Mutating a nanobody against a bacterial methyltransferase-family protein

The target is a bacterial protein annotated as containing the DNA-binding domain of a methylated-DNA-[protein]-cysteine S-methyltransferase, and the binder is a 118-residue nanobody. Nothing here has been measured: all structures and effects on binding are computed predictions.

Target sequence: MPRKDSKASADAQFRARVLELVAQIPRGKVVTYGQVATMVDSPRSARAVGGVLSGLKSGPPTELPWHRVINSRGGVSAPNEPHRFQVQRALLEAEGVVFRENGTCDLKAFRWVAQGWSWE

Starting nanobody: QVQLVEYGGGSVQAGGYLRLSCVASGSISRIYVDGWYRQAPGKERELVASIANDGDTNYADSVKGRFTISRDNAKNTVYLQMNSLKPEDTAVYYCAAIILGSNYLLYWGQGTQVTVSS

This is the structural model for those sequences.
Amino acid sequence: MPRKDSKASADAQFRARVLELVAQIPRGKVVTYGQVATMVDSPRSARAVGGVLSGLKSGPPTELPWHRVINSRGGVSAPNEPHRFQVQRALLEAEGVVFRENGTCDLKAFRWVAQGWSWE
Amino acid sequence: QVQLVEYGGGSVQAGGYLRLSCVASGSISRIYVDGWYRQAPGKERELVASIANDGDTNYADSVKGRFTISRDNAKNTVYLQMNSLKPEDTAVYYCAAIILGSNYLLYWGQGTQVTVSS
């Protein structure tokens, strides 16, 4: 139940939590948008996670590993931007993630298991 | 603008060796990672080896122990030493670079043919 006077604060908190989690994804590991949403205690917000990360791609280069967040099938999703798809896949391949011919990686092998993760 | 040019491809018999080089020129800011890819007829392009700006390397399982990637930063050149070549290594080899400008930018070379005959 959103209240008008608290919506901007809640949105800022969500964004901060997403960025904090994403910053901790290890090289060579991936998470799904739904996994991020669940881990920031907002399990129905996978699309909103995508919005936060999309904002990073349009700004200055960042140290945050947004490329390590992928779709639920283990694939990079950029249907309208083939160049972004190729860049994200190349970044992950350079970290050791292996993609099948259908463009997906084995989530069982590459998904980050963030043991002990909790919000503060 | 960045231009990548591959050198060193050719034909060799199985068990032989080749050394590929990839020279980068142009407005080169911060190279984040260099890679060698290959594409055999009828197959998708696949990563063979990569080297990140911190020196971290990665190799496809099929080439581990046989191929070595290295970089000479002074010459903006990345190398692929290919030893113990097999017929299944036959492919067009491409170098690639991801450069940190205002965004991540991916550049490809034109490719160089490697043919390994038995």

Residues are numbered sequentially along each chain, not by an antibody scheme. The starting design sits on the target helix that includes Gln86 to Glu95. From CDR3, Ile98 rests on target Ala90 and Leu91, Tyr104 on Trp66, Val87 and Leu91, and Leu106 on Gln86 and Val87. From CDR1, Tyr32 meets target Leu91 and Val33 meets Ala94.

Polar contacts surround this largely hydrophobic patch. In CDR2, Ser50 and Asn58 hydrogen-bond to the target backbone at Ala94 and Glu93, respectively, and Asp56 forms a salt bridge with target Arg27. Asn103 in CDR3 bonds to the backbone of target Lys57. Framework residues Tyr37 and Leu47 contact target Glu93, while Glu44 lies against target Glu101. This design is the current lead until a variant surpasses it.

1. Ile98Leu, Gly101Tyr and Ser102Lys alter CDR3. Ile98 rests on target Ala90 and Leu91, while the other two graze the target loop around Pro61. Predicted binding is reduced, and the starting design stays. The variant cannot be placed reliably, so its contacts are unknown. Different branching at 98 or new bulk beside the loop could be responsible.

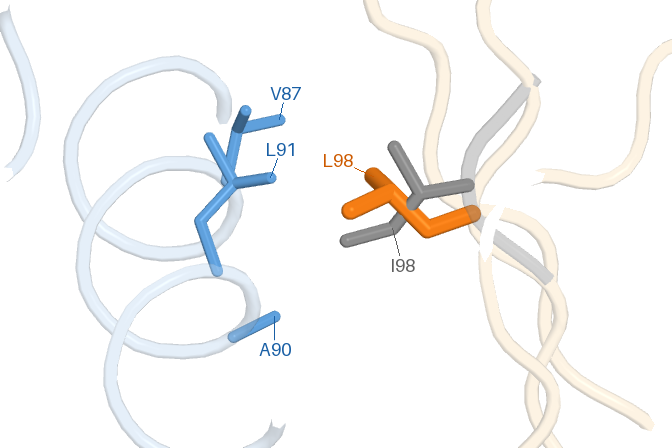
Ile98Leu near target Val87, Ala90 and Leu91, with the old side chain in gray, the new one in orange and target residues in blue. Each close-up shows one of several predicted models, with close polar atoms joined by dashes; some don't hold up in repeat predictions, and the text doesn't count them.

2. Tyr32Phe, Ser50Ala and Ala52Gly each trim a side chain. Tyr32 touches target Leu91, Ser50 bonds to the backbone of target Ala94, and Ala52 has no consistent contact. The variant comes out behind in the prediction and is dropped. No dependable pose emerges. Alanine lacks serine's hydrogen-bonding hydroxyl, which is a plausible cost, but the three effects cannot be separated.

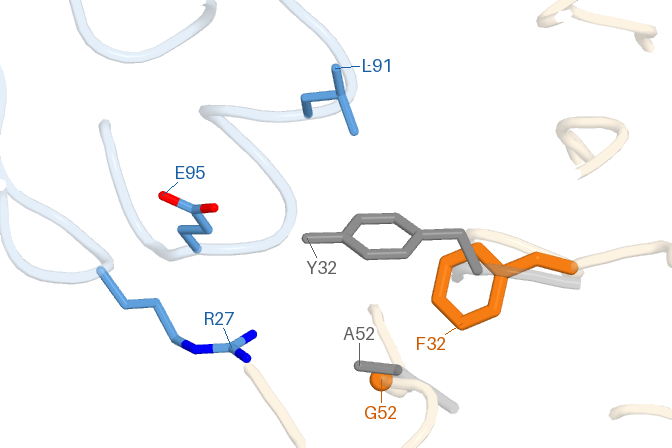
Tyr32Phe and Ala52Gly with target Arg27, Leu91 and Glu95.

3. Leu100Ile, Tyr104Trp and Leu105Asp fall in CDR3. Neither leucine holds a steady contact, whereas Tyr104 lies against target Trp66, Val87 and Leu91. Predicted binding is improved, and this variant becomes the current lead. Ile100 reaches target Pro61, and Trp104 covers target Trp66 and Leu91. Both Asp105 and the backbone of Trp104 hydrogen-bond to target His83, although binder Asn103 loses its bond to target Lys57. Engaging two idle positions may explain the gain, but no single mutation can take the credit.

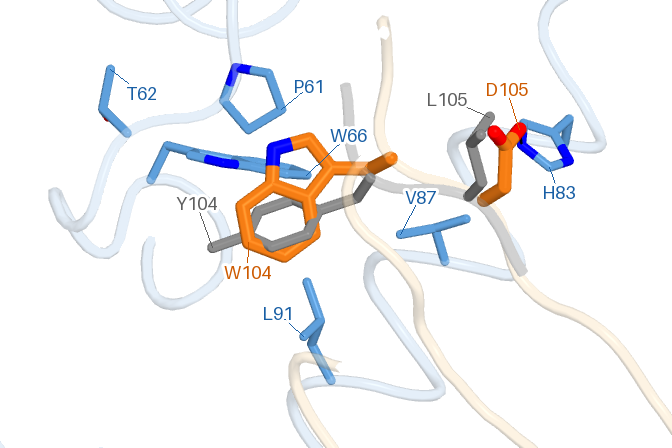
Tyr104Trp and Leu105Asp with target Pro61, Trp66, His83 and Leu91.

4. Tyr32Met, Val33Met and Trp104Phe replace side chains that lie on the target's hydrophobic patch: Tyr32 on Leu91, Val33 on Ala94, and Trp104 on Trp66 and Leu91. The variant is predicted to bind much more weakly and is set aside. Its placement is uncertain. Since all three replacements are nonpolar, the patch probably needs particular shapes as well as hydrophobicity.

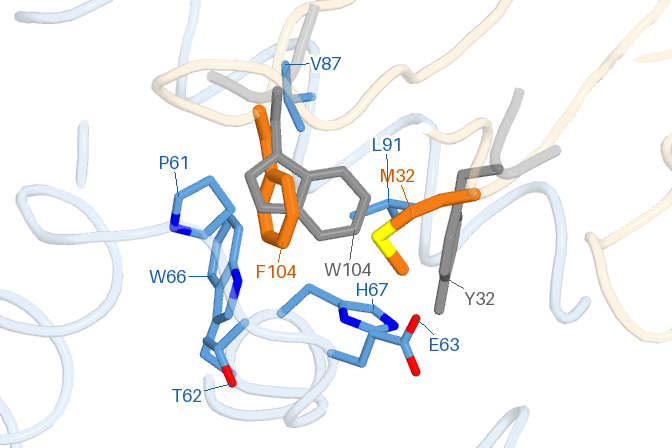
Trp104Phe and Tyr32Met with target Glu63, Trp66, Val87 and Leu91.

5. Tyr32Glu, Asp56Ala and Ile98Glu redistribute charge. Tyr32 and Ile98 share target Leu91, Ile98 also covers Ala90, and in the current lead Asp56 only brushes target Arg27. The combination is computed to be strongly unfavorable and is not kept. There is no trustworthy pose, but burying two carboxylates on a nonpolar surface would likely strip them of water without offering a partner in return.

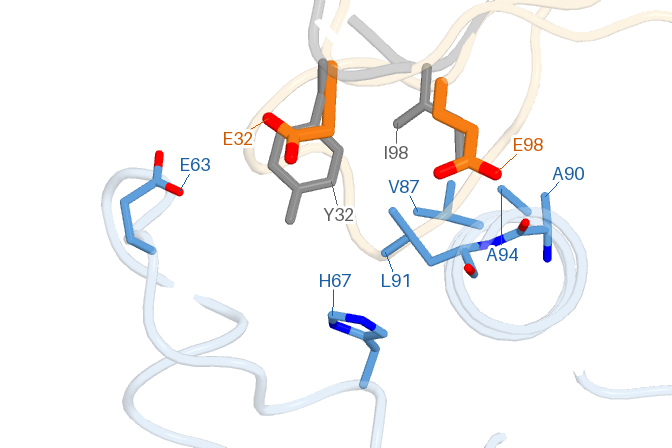
Tyr32Glu and Ile98Glu with target Glu63, Ala90, Leu91 and Ala94.

6. Asn103Asp turns an amide into a carboxylate at a CDR3 position that now only skims target Lys57 and Pro61. Predicted binding is sharply reduced, so asparagine stays. The variant has no reliable pose, and the faint earlier contacts do not explain so large an effect. A nearby lysine evidently does not guarantee that an acid will help.

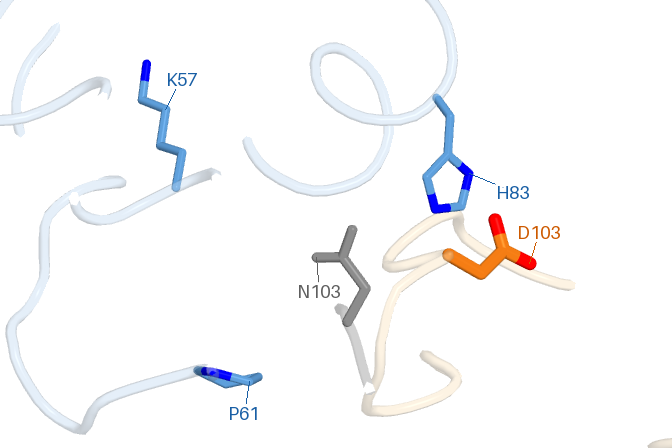
Asn103Asp with target Lys57, Pro61 and His83.

7. Ile98Val removes one carbon from the side chain lying on target Ala90 and Leu91. The variant is predicted to bind more tightly and becomes the current lead. Val98 keeps the contact with Leu91 and gives up Ala90. Valine remains nonpolar and beta-branched, so it may fit this space more comfortably, a reading consistent with the earlier variants carrying the longer leucine and glutamate.

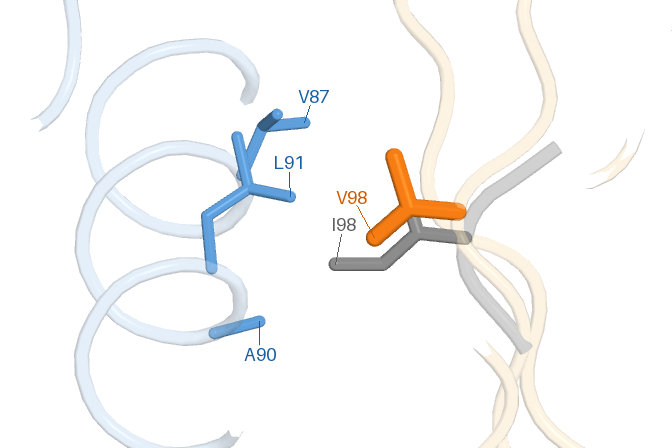
Ile98Val with target Val87, Ala90 and Leu91.

8. Arg30Lys, Ala52Ser and Ile100Val are conservative mutations. Arg30 in CDR1 forms a salt bridge with target Glu63, Ala52 grazes target Arg27, and Ile100 sits on target Pro61. Predicted binding is essentially unchanged, and the current lead is retained. Val100 still meets Pro61, but Lys30 and Ser52 find no steady partner. Binder Leu47, Asp56 and Trp104 also lose their respective links to target Ala94, Arg27 and His83. The contacts do not explain why these losses cost so little.

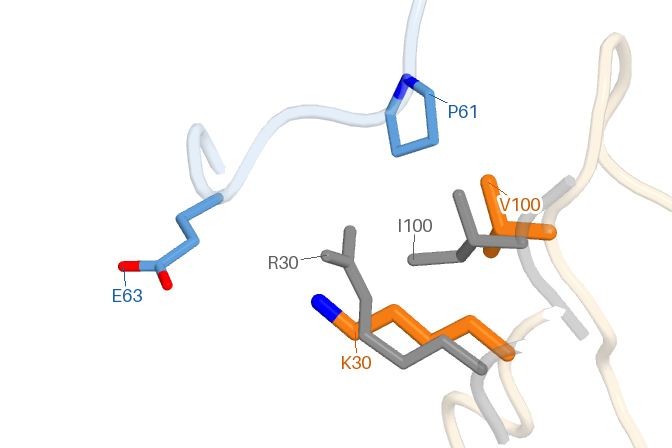
Ile100Val and Arg30Lys with target Pro61 and Glu63.

9. Trp104Val shrinks the residue that covers target Trp66 and Leu91 and bonds through its backbone to target His83. The mutation is computed to be unfavorable, and tryptophan stays. Val104 touches target Ser58 and Val87 instead. Binder Asn58 regains its bond to the backbone of target Glu93, but binder Arg30 loses its salt bridge, and Val33 and Leu47 leave target Ala94. A large ring at 104 probably helps seat the whole nanobody.

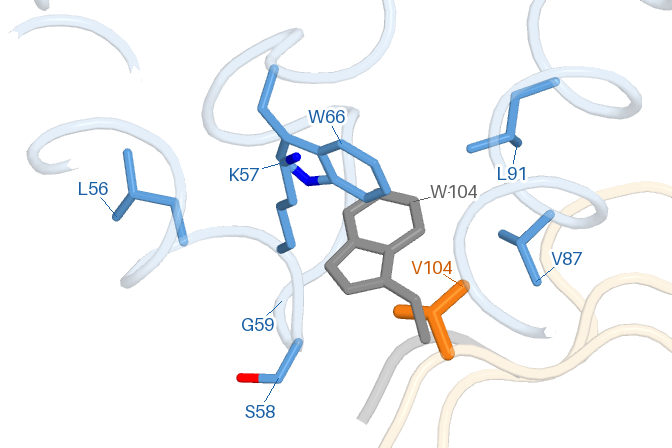
Trp104Val with target Ser58, Trp66, Val87 and Leu91.

10. Asn58Ser shortens a CDR2 residue in light contact with the target from Glu93 to Gly96. The variant comes out far behind in the prediction and is discarded. It cannot be positioned with confidence. Asparagine bonds to the backbone of target Glu93 in some related designs, so serine may lack the necessary reach, though the current lead's contacts do not account for the size of the loss.

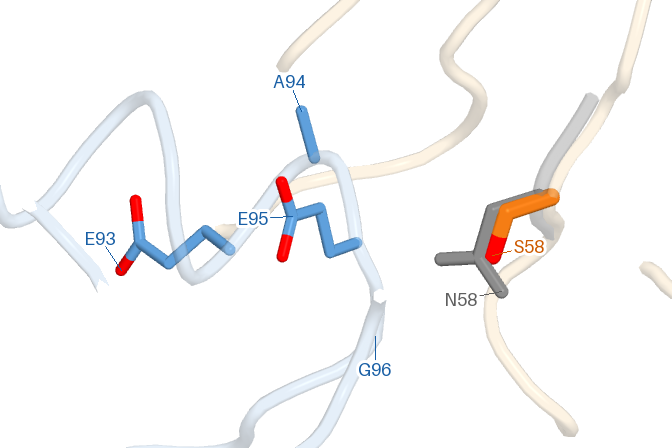
Asn58Ser with target Glu93, Ala94, Glu95 and Gly96.

11. Leu106Arg puts a long, charged side chain where leucine rests on target Gln86 and Ala90. Predicted binding is greatly reduced, and leucine is kept. No reliable pose shows where the arginine goes. A likely explanation is that this position lies close against the helix, with little room or water for a guanidinium group.

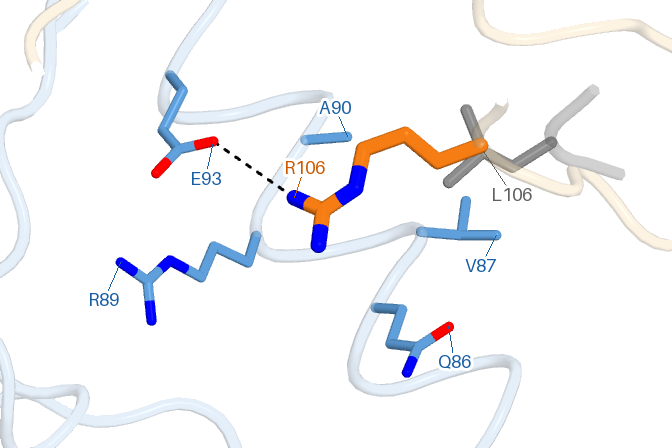
Leu106Arg with target Gln86, Arg89, Ala90 and Glu93.

12. Ser50Arg replaces the small residue that touches target Ala94 and hydrogen-bonds to its backbone. This variant is predicted to bind far more weakly and is not carried forward. Its contacts cannot be assigned. Serine must be close to the helix to reach the backbone, so arginine probably does not fit.

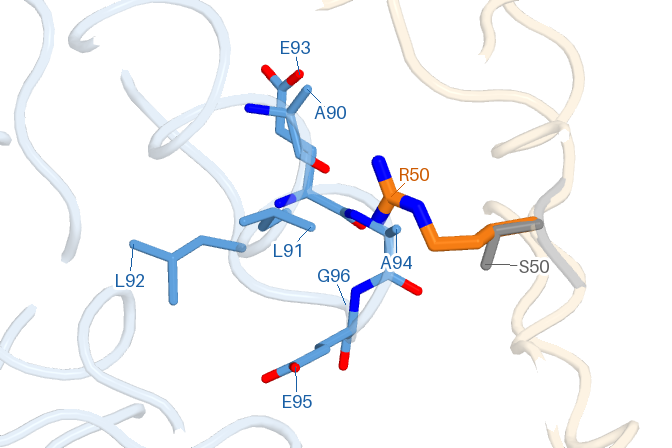
Ser50Arg with the target segment from Ala90 to Gly96.

13. Ala52Asp, Trp104Tyr and Asp105Tyr span CDR2 and CDR3. Ala52 grazes target Arg27, Trp104 covers target Trp66 and Leu91, and Asp105 bonds to target His83. Predicted binding is reduced, leaving the current lead in place. Asp52 forms a salt bridge with Arg27, but binder Asp56 loses its own. Tyr104 keeps the tryptophan's contacts and adds target Pro61, Val87 and a bond to the Thr62 backbone, while Tyr105 hardly reaches His83. One salt bridge seems merely to replace another, and the lost bond at 105 may outweigh the additions at 104.

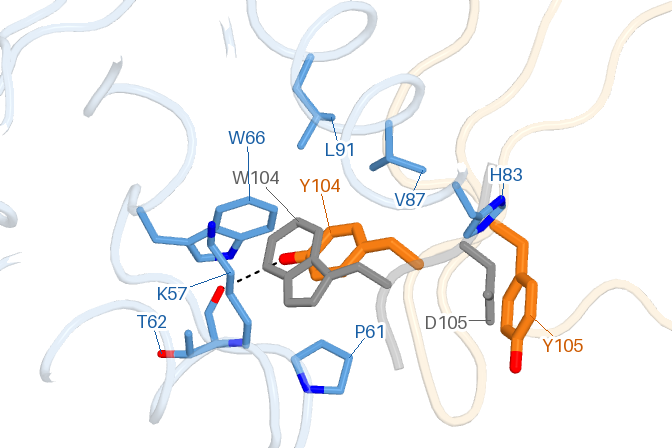
Trp104Tyr and Asp105Tyr with target Pro61, Thr62, Trp66, His83 and Leu91.

14. Val33Pro, Asn58Thr and Leu106Lys affect all three CDRs. Val33 sits on target Ala94, Asn58 skims target Glu93 to Gly96, and Leu106 meets target Gln86 and Ala90. The set is computed to be highly unfavorable and is dropped. No dependable pose results. Positions 58 and 106 are each sensitive on their own, and lysine may repeat arginine's problem at 106, so the effect of the proline cannot be judged.

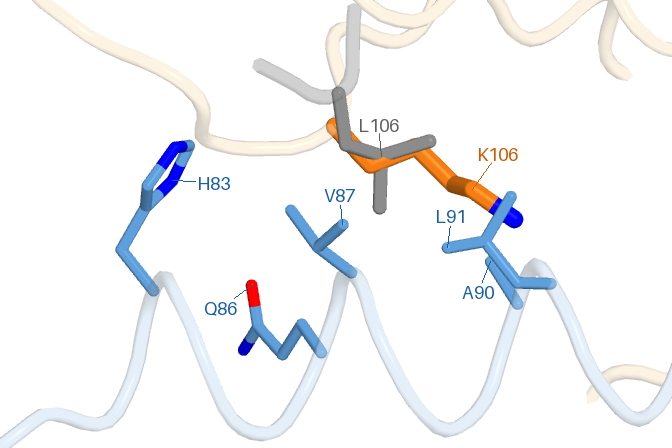
Leu106Lys with target His83, Gln86, Val87 and Ala90.

15. Asn58Leu swaps the amide beside target Glu93 to Gly96 for a nonpolar group of similar size. Predicted binding is steeply reduced, and Asn58 remains. The variant's placement is uncertain. With both serine and leucine disfavored as single mutations, this position appears to need asparagine's length and polarity together, perhaps to meet the target backbone or to support the nanobody's own structure.

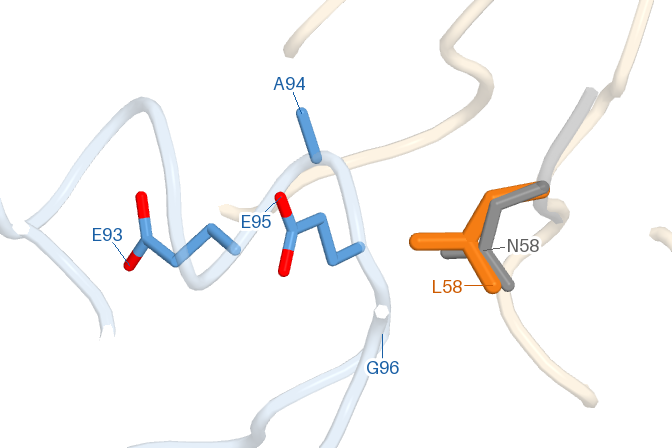
Asn58Leu with target Glu93, Ala94, Glu95 and Gly96.

16. Ala52Phe adds an aromatic ring where alanine only just reaches target Arg27. The variant comes out ahead in the prediction and becomes the current lead. Phe52 lies against target Arg27, Ala94 and Glu95. Binder Tyr37 moves its hydrogen bond from target Glu93 to the backbone of Ala90 and now leans on Glu93. Binder Asp56 loses its packing against Arg27 but keeps the salt bridge. The ring probably fills space left by alanine, using the nonpolar stems of arginine and glutamate as a surface.

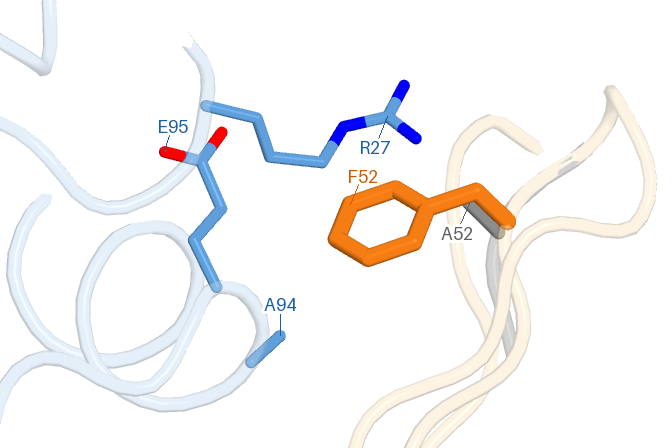
Ala52Phe with target Arg27, Ala94 and Glu95.

The best design overall is variant 16, which carries Ala52Phe, Ile98Val, Leu100Ile, Tyr104Trp and Leu105Asp. It is predicted to bind much more tightly than the starting design, and its interface is modelled with confidence.

Final nanobody: QVQLVEYGGGSVQAGGYLRLSCVASGSISRIYVDGWYRQAPGKERELVASIFNDGDTNYADSVKGRFTISRDNAKNTVYLQMNSLKPEDTAVYYCAAVIIGSNWDLYWGQGTQVTVSS

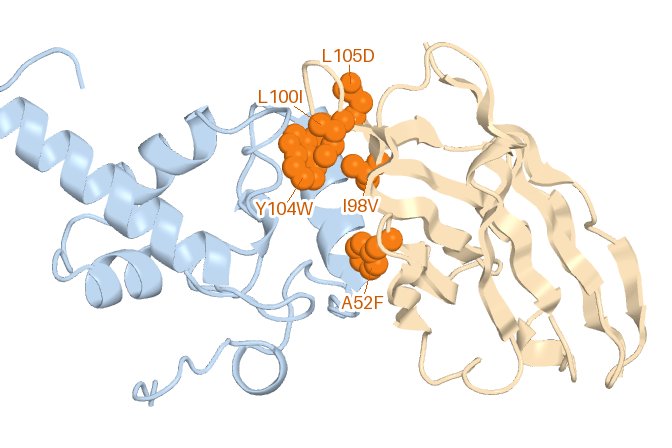
The whole final complex, with the target in pale blue, the binder in pale orange and the side chains that differ from the start as orange spheres.

The predictions favor a binder that covers target Trp66, Ala90, Leu91 and Ala94 with closely fitted, mostly nonpolar side chains. On the nanobody, that means a large aromatic at 104, a compact valine at 98, leucine at 106 and phenylalanine at 52. Tyr32 and Val33 complete the patch, although they are only ever mutated alongside other positions.

Around that patch, the predictions favor a small hydrogen-bonding serine at binder position 50 and asparagine at 58 and 103. In the final model, binder Asp54 and Asp56 pair with target Arg27, and binder Arg30 pairs with target Glu63, though not every salt bridge appears essential. Ile100 and Asp105 are supported only as a set with Trp104. The changes to avoid are charge within the nonpolar patch, arginine at 50, a small residue at 104, an acid at 103 and replacement of Asn58, however light its contacts look.